# A minibinder against a RelE/ParE family toxin

The starting design is an 81-residue helical minibinder that lays its second and third helices, and the loop joining them, against a type II toxin-antitoxin system RelE/ParE family toxin from Alphaproteobacteria.

Target: MHVRFSDTAEADLQAIYDHIEDDSPQAAQKVVDRLIFAAYQLGDFPFLGRPGKIQQTREWSVSGTSYFIVYAINDDGAHIDVETIIHTSRLFPSDEA

Starting binder: MRRMMAKLRRLVARLEYLAAQEDDEFDAVFREAKATHNAIGEAADPGDEEVWGFVEEMVEKQVAFKQQWDRAQRRKAGLPQ

Predicted complex (target, then binder):
Amino acid sequence: MHVRFSDTAEADLQAIYDHIEDDSPQAAQKVVDRLIFAAYQLGDFPFLGRPGKIQQTREWSVSGTSYFIVYAINDDGAHIDVETIIHTSRLFPSDEA
Amino acid sequence: MRRMMAKLRRLVARLEYLAAQEDDEFDAVFREAKATHNAIGEAADPGDEEVWGFVEEMVEKQVAFKQQWDRAQRRKAGLPQ
Repeated sequence: MHVRFSDTAEADLQAIYDHIEDDSPQAAQKVVDRLIFAAYQLGDFPFLGRPGKIQQTREWSVSGTSYFIVYAINDDGAHIDVETIIHTSRLFPSDEA
Repeated sequence: MRRMMAKLRRLVARLEYLAAQEDDEFDAVFREAKATHNAIGEAADPGDEEVWGFVEEMVEKQVAFKQQWDRAQRRKAGLPQ
């Protein structure tokens, strides 16, 4: 399937890059490249993520990062729409506390 | 569900062998493994941690063997690694 990034997901990647870049530009690039690569894997494995909290979305935690991808399998059967990329602590902050 | 998980495990074991042997059957088996994986993920209950742990394990292996396969194909073609 063809993978598309929403405007929100693109902004999320930029925000992730900017956040990490303060400590290490090299680390920032590695994390962003990892997340982009992971998003494209959903074109081959649309059902890799489990059903998400938002109806008709799926969520996949990207191993080796602190982020997960929220995406939808488009009804046209041809597209994966990456909706947003979220830091995992936003889903489980109370569990960590 | 158990039958599909067992099938995927066998297909992924075949991918390891075919990548190591550089056998051209790799691509066909890889497509079948992807289809089986997607069927598991489509059918699985969101709360079934055993199945989702299995799904993640199998994708990691499939990606690793595909990378190994792609490296071998680039080497045969004289392309950069």

It sits mainly over the target's Asp44 and the loop running from Phe45 to Pro51. All structures and binding effects here are model predictions, so experiments could show something different.

## Around the target's loop

Introducing isoleucine in place of Lys34, on the binder's helix 2, lowers predicted affinity. The lysine rests against the target's Asp44 and Phe45 and forms a salt bridge with Asp44. Isoleucine cannot pair with that charge, though this design yields no reliable pose to inspect.

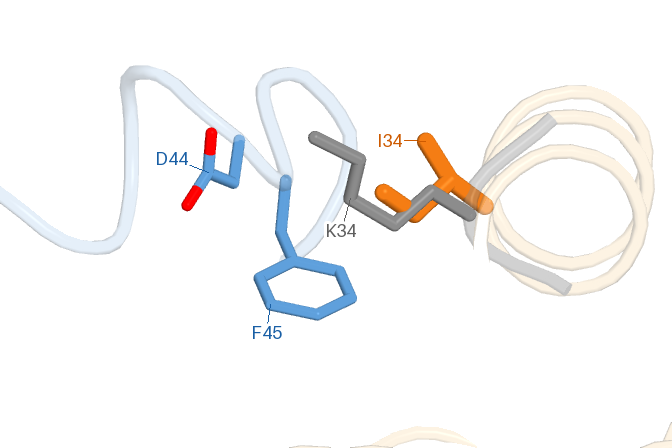
Isoleucine in place of Lys34 near the target's Asp44 and Phe45, with the old side chain gray, the new one orange and target residues blue. The close-ups each come from a single predicted structure, whose polar contacts are dashed; the text counts only contacts that most of the models share.

With asparagine in place of Gly41, also on helix 2, predicted binding falls sharply. The glycine's backbone hydrogen-bonds to the target's Arg58. The mutant's placement is uncertain, but so close an approach may leave little room for a side chain.

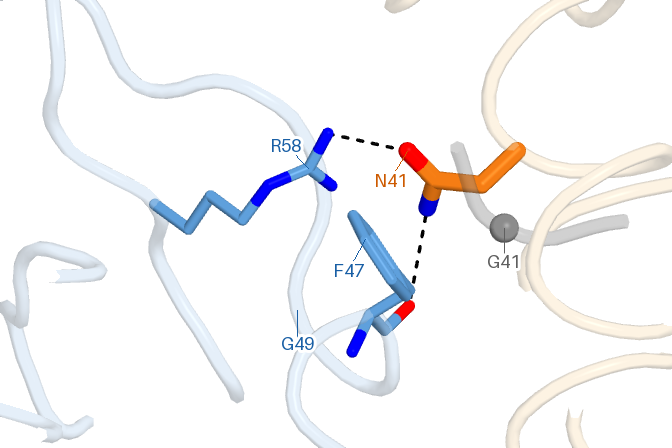
Asparagine in place of Gly41, with the target's Phe47, Gly49 and Arg58.

Aspartate in place of Trp52, on helix 3, severely impairs modelled binding. The tryptophan lies across the target's Gly49, Arg50 and Pro51. No dependable pose emerges, but a small, charged group presumably cannot cover that stretch as a broad ring does.

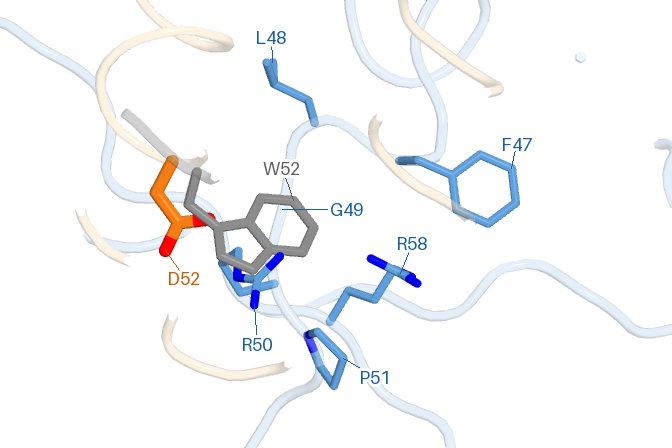
Aspartate in place of Trp52, beside the target's loop from Phe47 to Pro51 and its Arg58.

## Helix 3 beside the target's Phe45 and Trp60

The design with methionine in place of Gln62 is predicted to bind more strongly than the start. Both side chains contact the target's Phe45, and a flexible, nonpolar one probably suits that ring better than an amide. This becomes the working design.

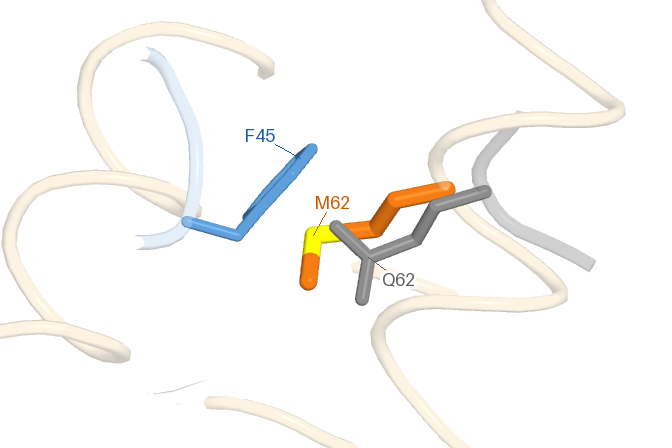
Methionine in place of Gln62, next to the target's Phe45.

Introducing aspartate in place of Glu56 and tyrosine in place of Trp69 raises predicted affinity. Glu56 only grazes the target's Leu48 and Trp60, whereas the shorter aspartate hydrogen-bonds to Trp60. Position 69 has no lasting target contact either way. The new bond is a plausible cause, but the mutations come together, and both carry forward.

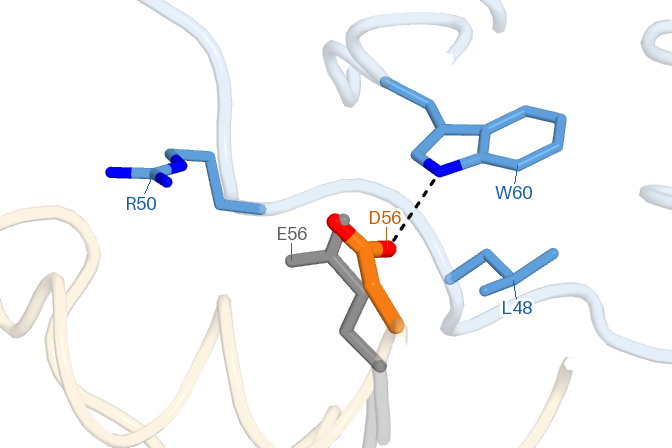
Aspartate in place of Glu56, with the target's Leu48, Arg50 and Trp60.

## Helix 2 and the connecting loop

Isoleucine in place of Lys34, now on the working design, sends predicted binding down. Here the lysine lies against the target's Asp44 and Phe45 without a salt bridge. Isoleucine scarcely reaches either, and the binder's Asp56 loses its bond to Trp60. Lysine's length may therefore matter as well as its charge.

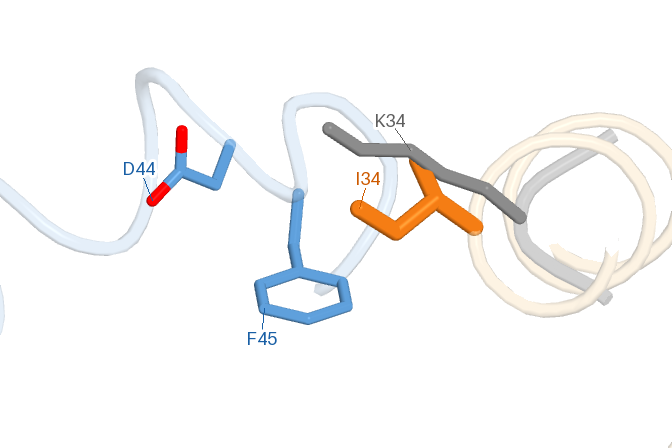
Isoleucine in place of Lys34, with the target's Asp44 and Phe45.

Phenylalanine in place of His37, together with glutamine in place of the binder's Pro46, impairs computed binding. Phenylalanine keeps the histidine's contacts with the target's Phe45 and Leu48. Glutamine keeps the loop's backbone bond to the target's Arg50 and its contact with Pro51, and also leans on Arg50. Asp56's bond to Trp60 disappears. Losing proline's rigidity could matter, but neither mutation can be singled out.

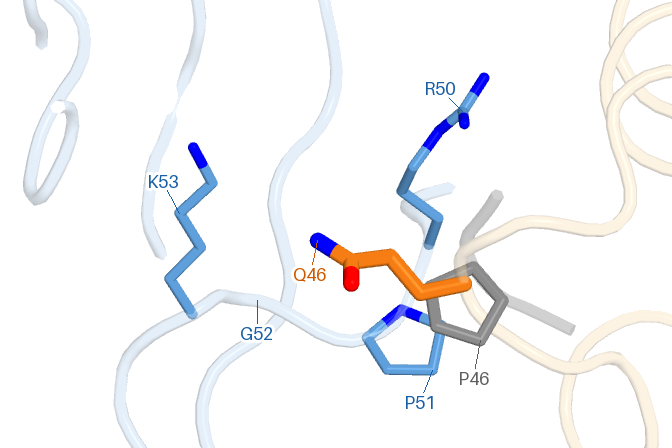
Glutamine in place of the binder's Pro46, near the target's Arg50, Pro51, Gly52 and Lys53.

The design with lysine in place of Asn38 and phenylalanine in place of Glu49 is predicted to bind far more weakly than the working design. Asn38 nestles against the target's Phe47, and Glu49, on helix 3, forms a salt bridge with the target's Arg50. Phenylalanine gives up that pairing, and lysine may fit poorly, but without a trustworthy pose both explanations are tentative.

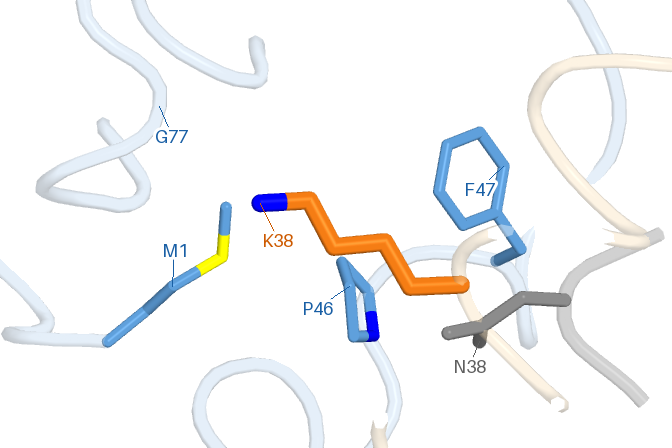
Lysine in place of Asn38, with the target's Met1, Pro46, Phe47 and Gly77.

Introducing aspartate in place of Glu42 decreases predicted affinity. Both residues touch the target's Phe47 and carry the same charge, so the contacts don't explain the drop. Glutamate's extra methylene may simply cover the ring better.

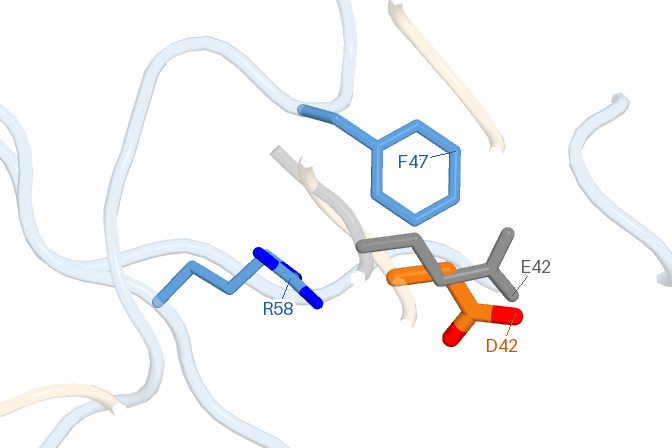
Aspartate in place of Glu42, near the target's Phe47 and Arg58.

With alanine in place of Gly41 and tyrosine in place of Trp52, modelled binding drops steeply. Alanine meets the target's Phe47, and the backbone bond to Arg58 is gone. Tyrosine keeps only Arg50 among the tryptophan's partners. The binder's Asn38 gains a bond to the target's Asp44 backbone, but its Val55 leaves Leu48 and its Asp56 releases Trp60. Either mutation could be unsettling the fit.

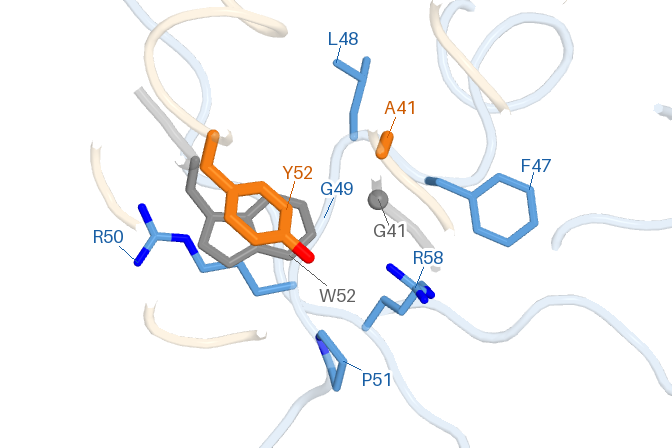
Alanine in place of Gly41 and tyrosine in place of Trp52, along the target's Phe47 to Pro51 and Arg58.

Tryptophan in place of Gly41, combined with tyrosine in place of Glu42, greatly impairs predicted binding. The original pair supplies the backbone bond to the target's Arg58 and a contact with Phe47. The mutant has no credible pose. Crowding at position 41 would fit the asparagine and alanine results, although the tyrosine may contribute.

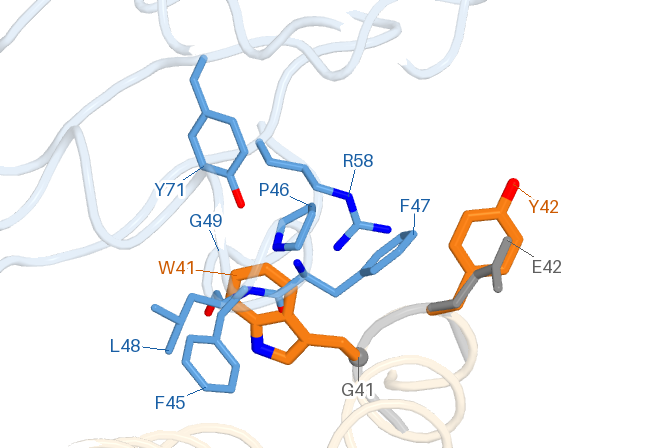
Tryptophan in place of Gly41 and tyrosine in place of Glu42, laid onto the earlier design's pose near the target's Phe47, Gly49 and Arg58.

## Along helix 3

The design with methionine in place of Asp56 has much weaker predicted binding than the working design. Aspartate's hydrogen bond to the target's Trp60 gives way to glancing contact with Leu48 and Trp60. Glutamate also reached them poorly, which suggests a short polar side chain suits this spot.

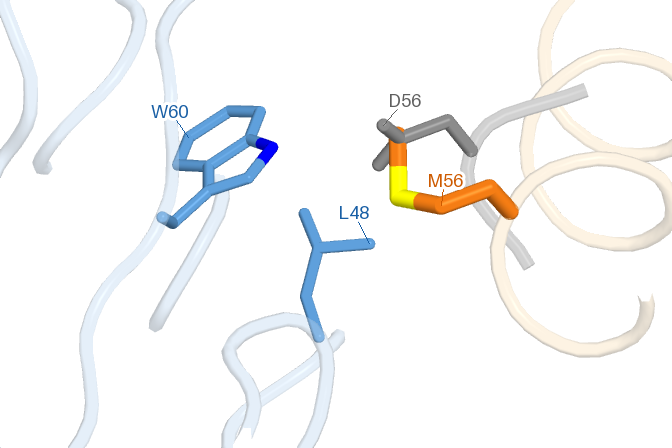
Methionine in place of Asp56, with the target's Leu48 and Trp60.

Introducing tyrosine in place of Val59 greatly increases predicted affinity. Valine touches the target's Phe45 and Leu48. Tyrosine keeps both, extends to Trp60 and Gln41, and hydrogen-bonds to Gln41, apparently filling space that valine leaves open. The binder's Asn38 also gains contact with the target's Pro46 and a bond to the Asp44 backbone. Gly41's bond to Arg58 and Asp56's to Trp60 both disappear, so neither seems indispensable. This becomes the working design.

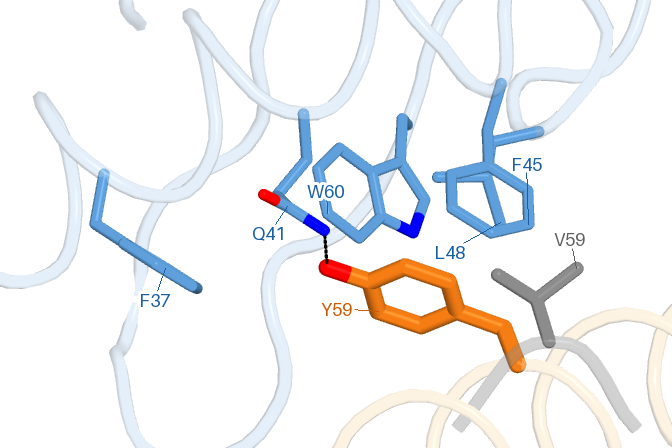
Tyrosine in place of Val59, among the target's Phe37, Gln41, Phe45, Leu48 and Trp60.

With glutamate in place of Gln67, predicted binding is essentially flat. The glutamine only brushes the target's Phe37 and the glutamate makes no persistent contact, so little seems at stake. The mutation is not kept.

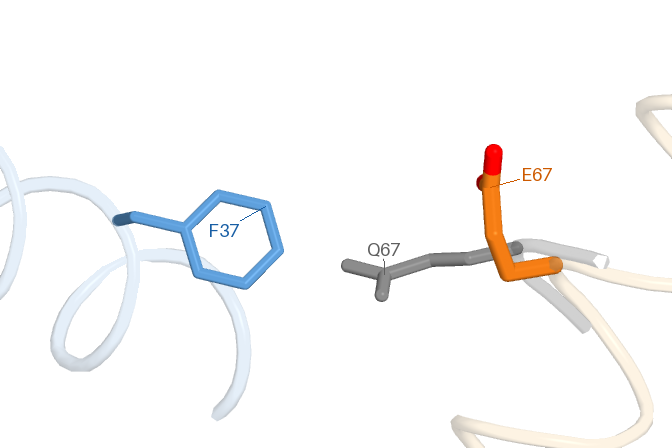
Glutamate in place of Gln67, near the target's Phe37.

Arginine in place of Trp52 badly impairs computed binding. It hydrogen-bonds to the backbone of the target's Phe47 and Gly49 and still touches Arg50, but loses the tryptophan's packing against Gly49 and Pro51. It also brings positive charge close to the target's Arg58, and the binder's Pro46 loses its backbone bond to Arg50. The new bonds apparently cannot make up for the missing ring and likely repulsion.

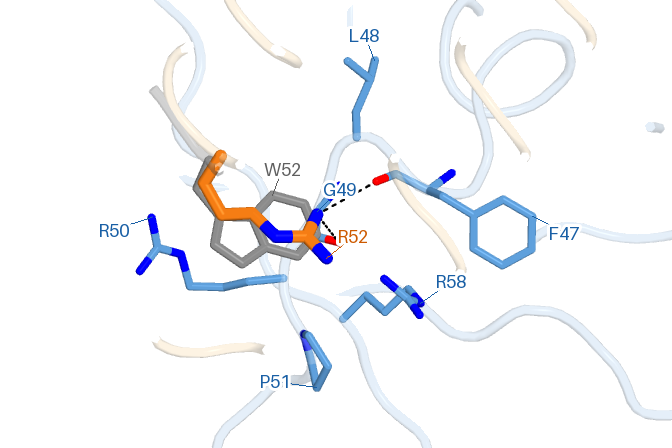
Arginine in place of Trp52, beside the target's Phe47 to Pro51 and Arg58.

The design with alanine in place of Gly53 is predicted to bind about as well as the working design. Neither residue engages the target consistently, which probably explains the indifference. Glycine stays.

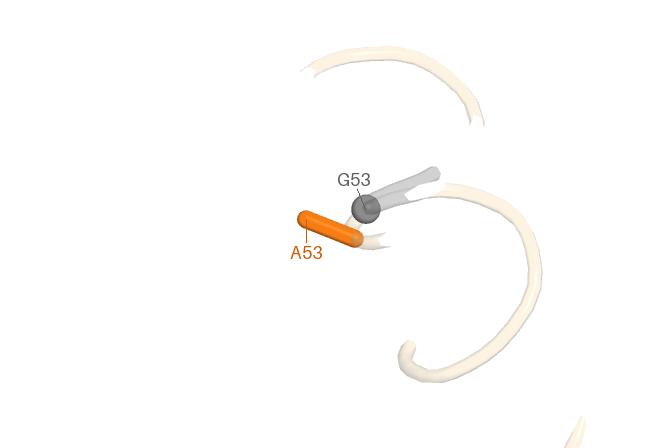
Alanine in place of Gly53, with no target residue close enough to draw.

## The whole interface

The best design overall carries aspartate in place of Glu56, tyrosine in place of Val59, methionine in place of Gln62 and tyrosine in place of Trp69. It is predicted to bind far better than the start, with a confidently modelled interface.

Final binder: MRRMMAKLRRLVARLEYLAAQEDDEFDAVFREAKATHNAIGEAADPGDEEVWGFVDEMYEKMVAFKQQYDRAQRRKAGLPQ

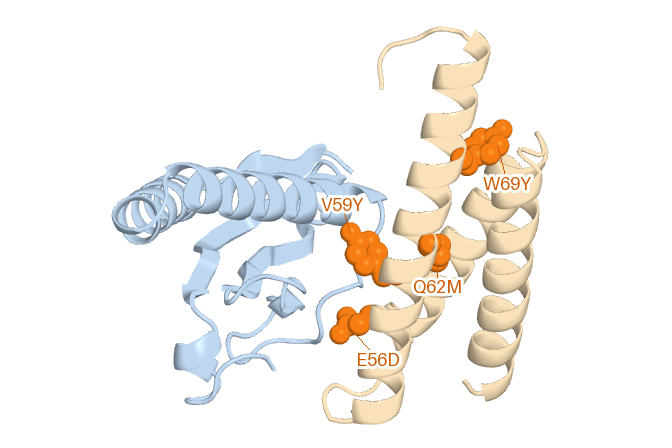
The final complex, with the target pale blue, the binder pale orange and side chains that differ from the start as orange spheres.

The predictions favor broad coverage of the target's exposed nonpolar residues. On the binder, that means tryptophan at 52 across the target's Gly49 to Pro51, tyrosine at 59 reaching Phe45, Leu48, Trp60 and Gln41, and methionine at 62 against Phe45. The binder's His37, Val55, Asn38 and Pro46 complete this surface.

Complementary charges surround it: the binder's Lys34, Glu49 and Glu60 pair with the target's Asp44, Arg50 and Arg34, respectively. The predictions also favor glycine at binder position 41, glutamate over aspartate at 42, and aspartate over methionine at 56, while 53 and 67 tolerate the changes tried. They argue against adding bulk at 41, putting a short nonpolar residue at 34, or trading Trp52 for a smaller or charged side chain.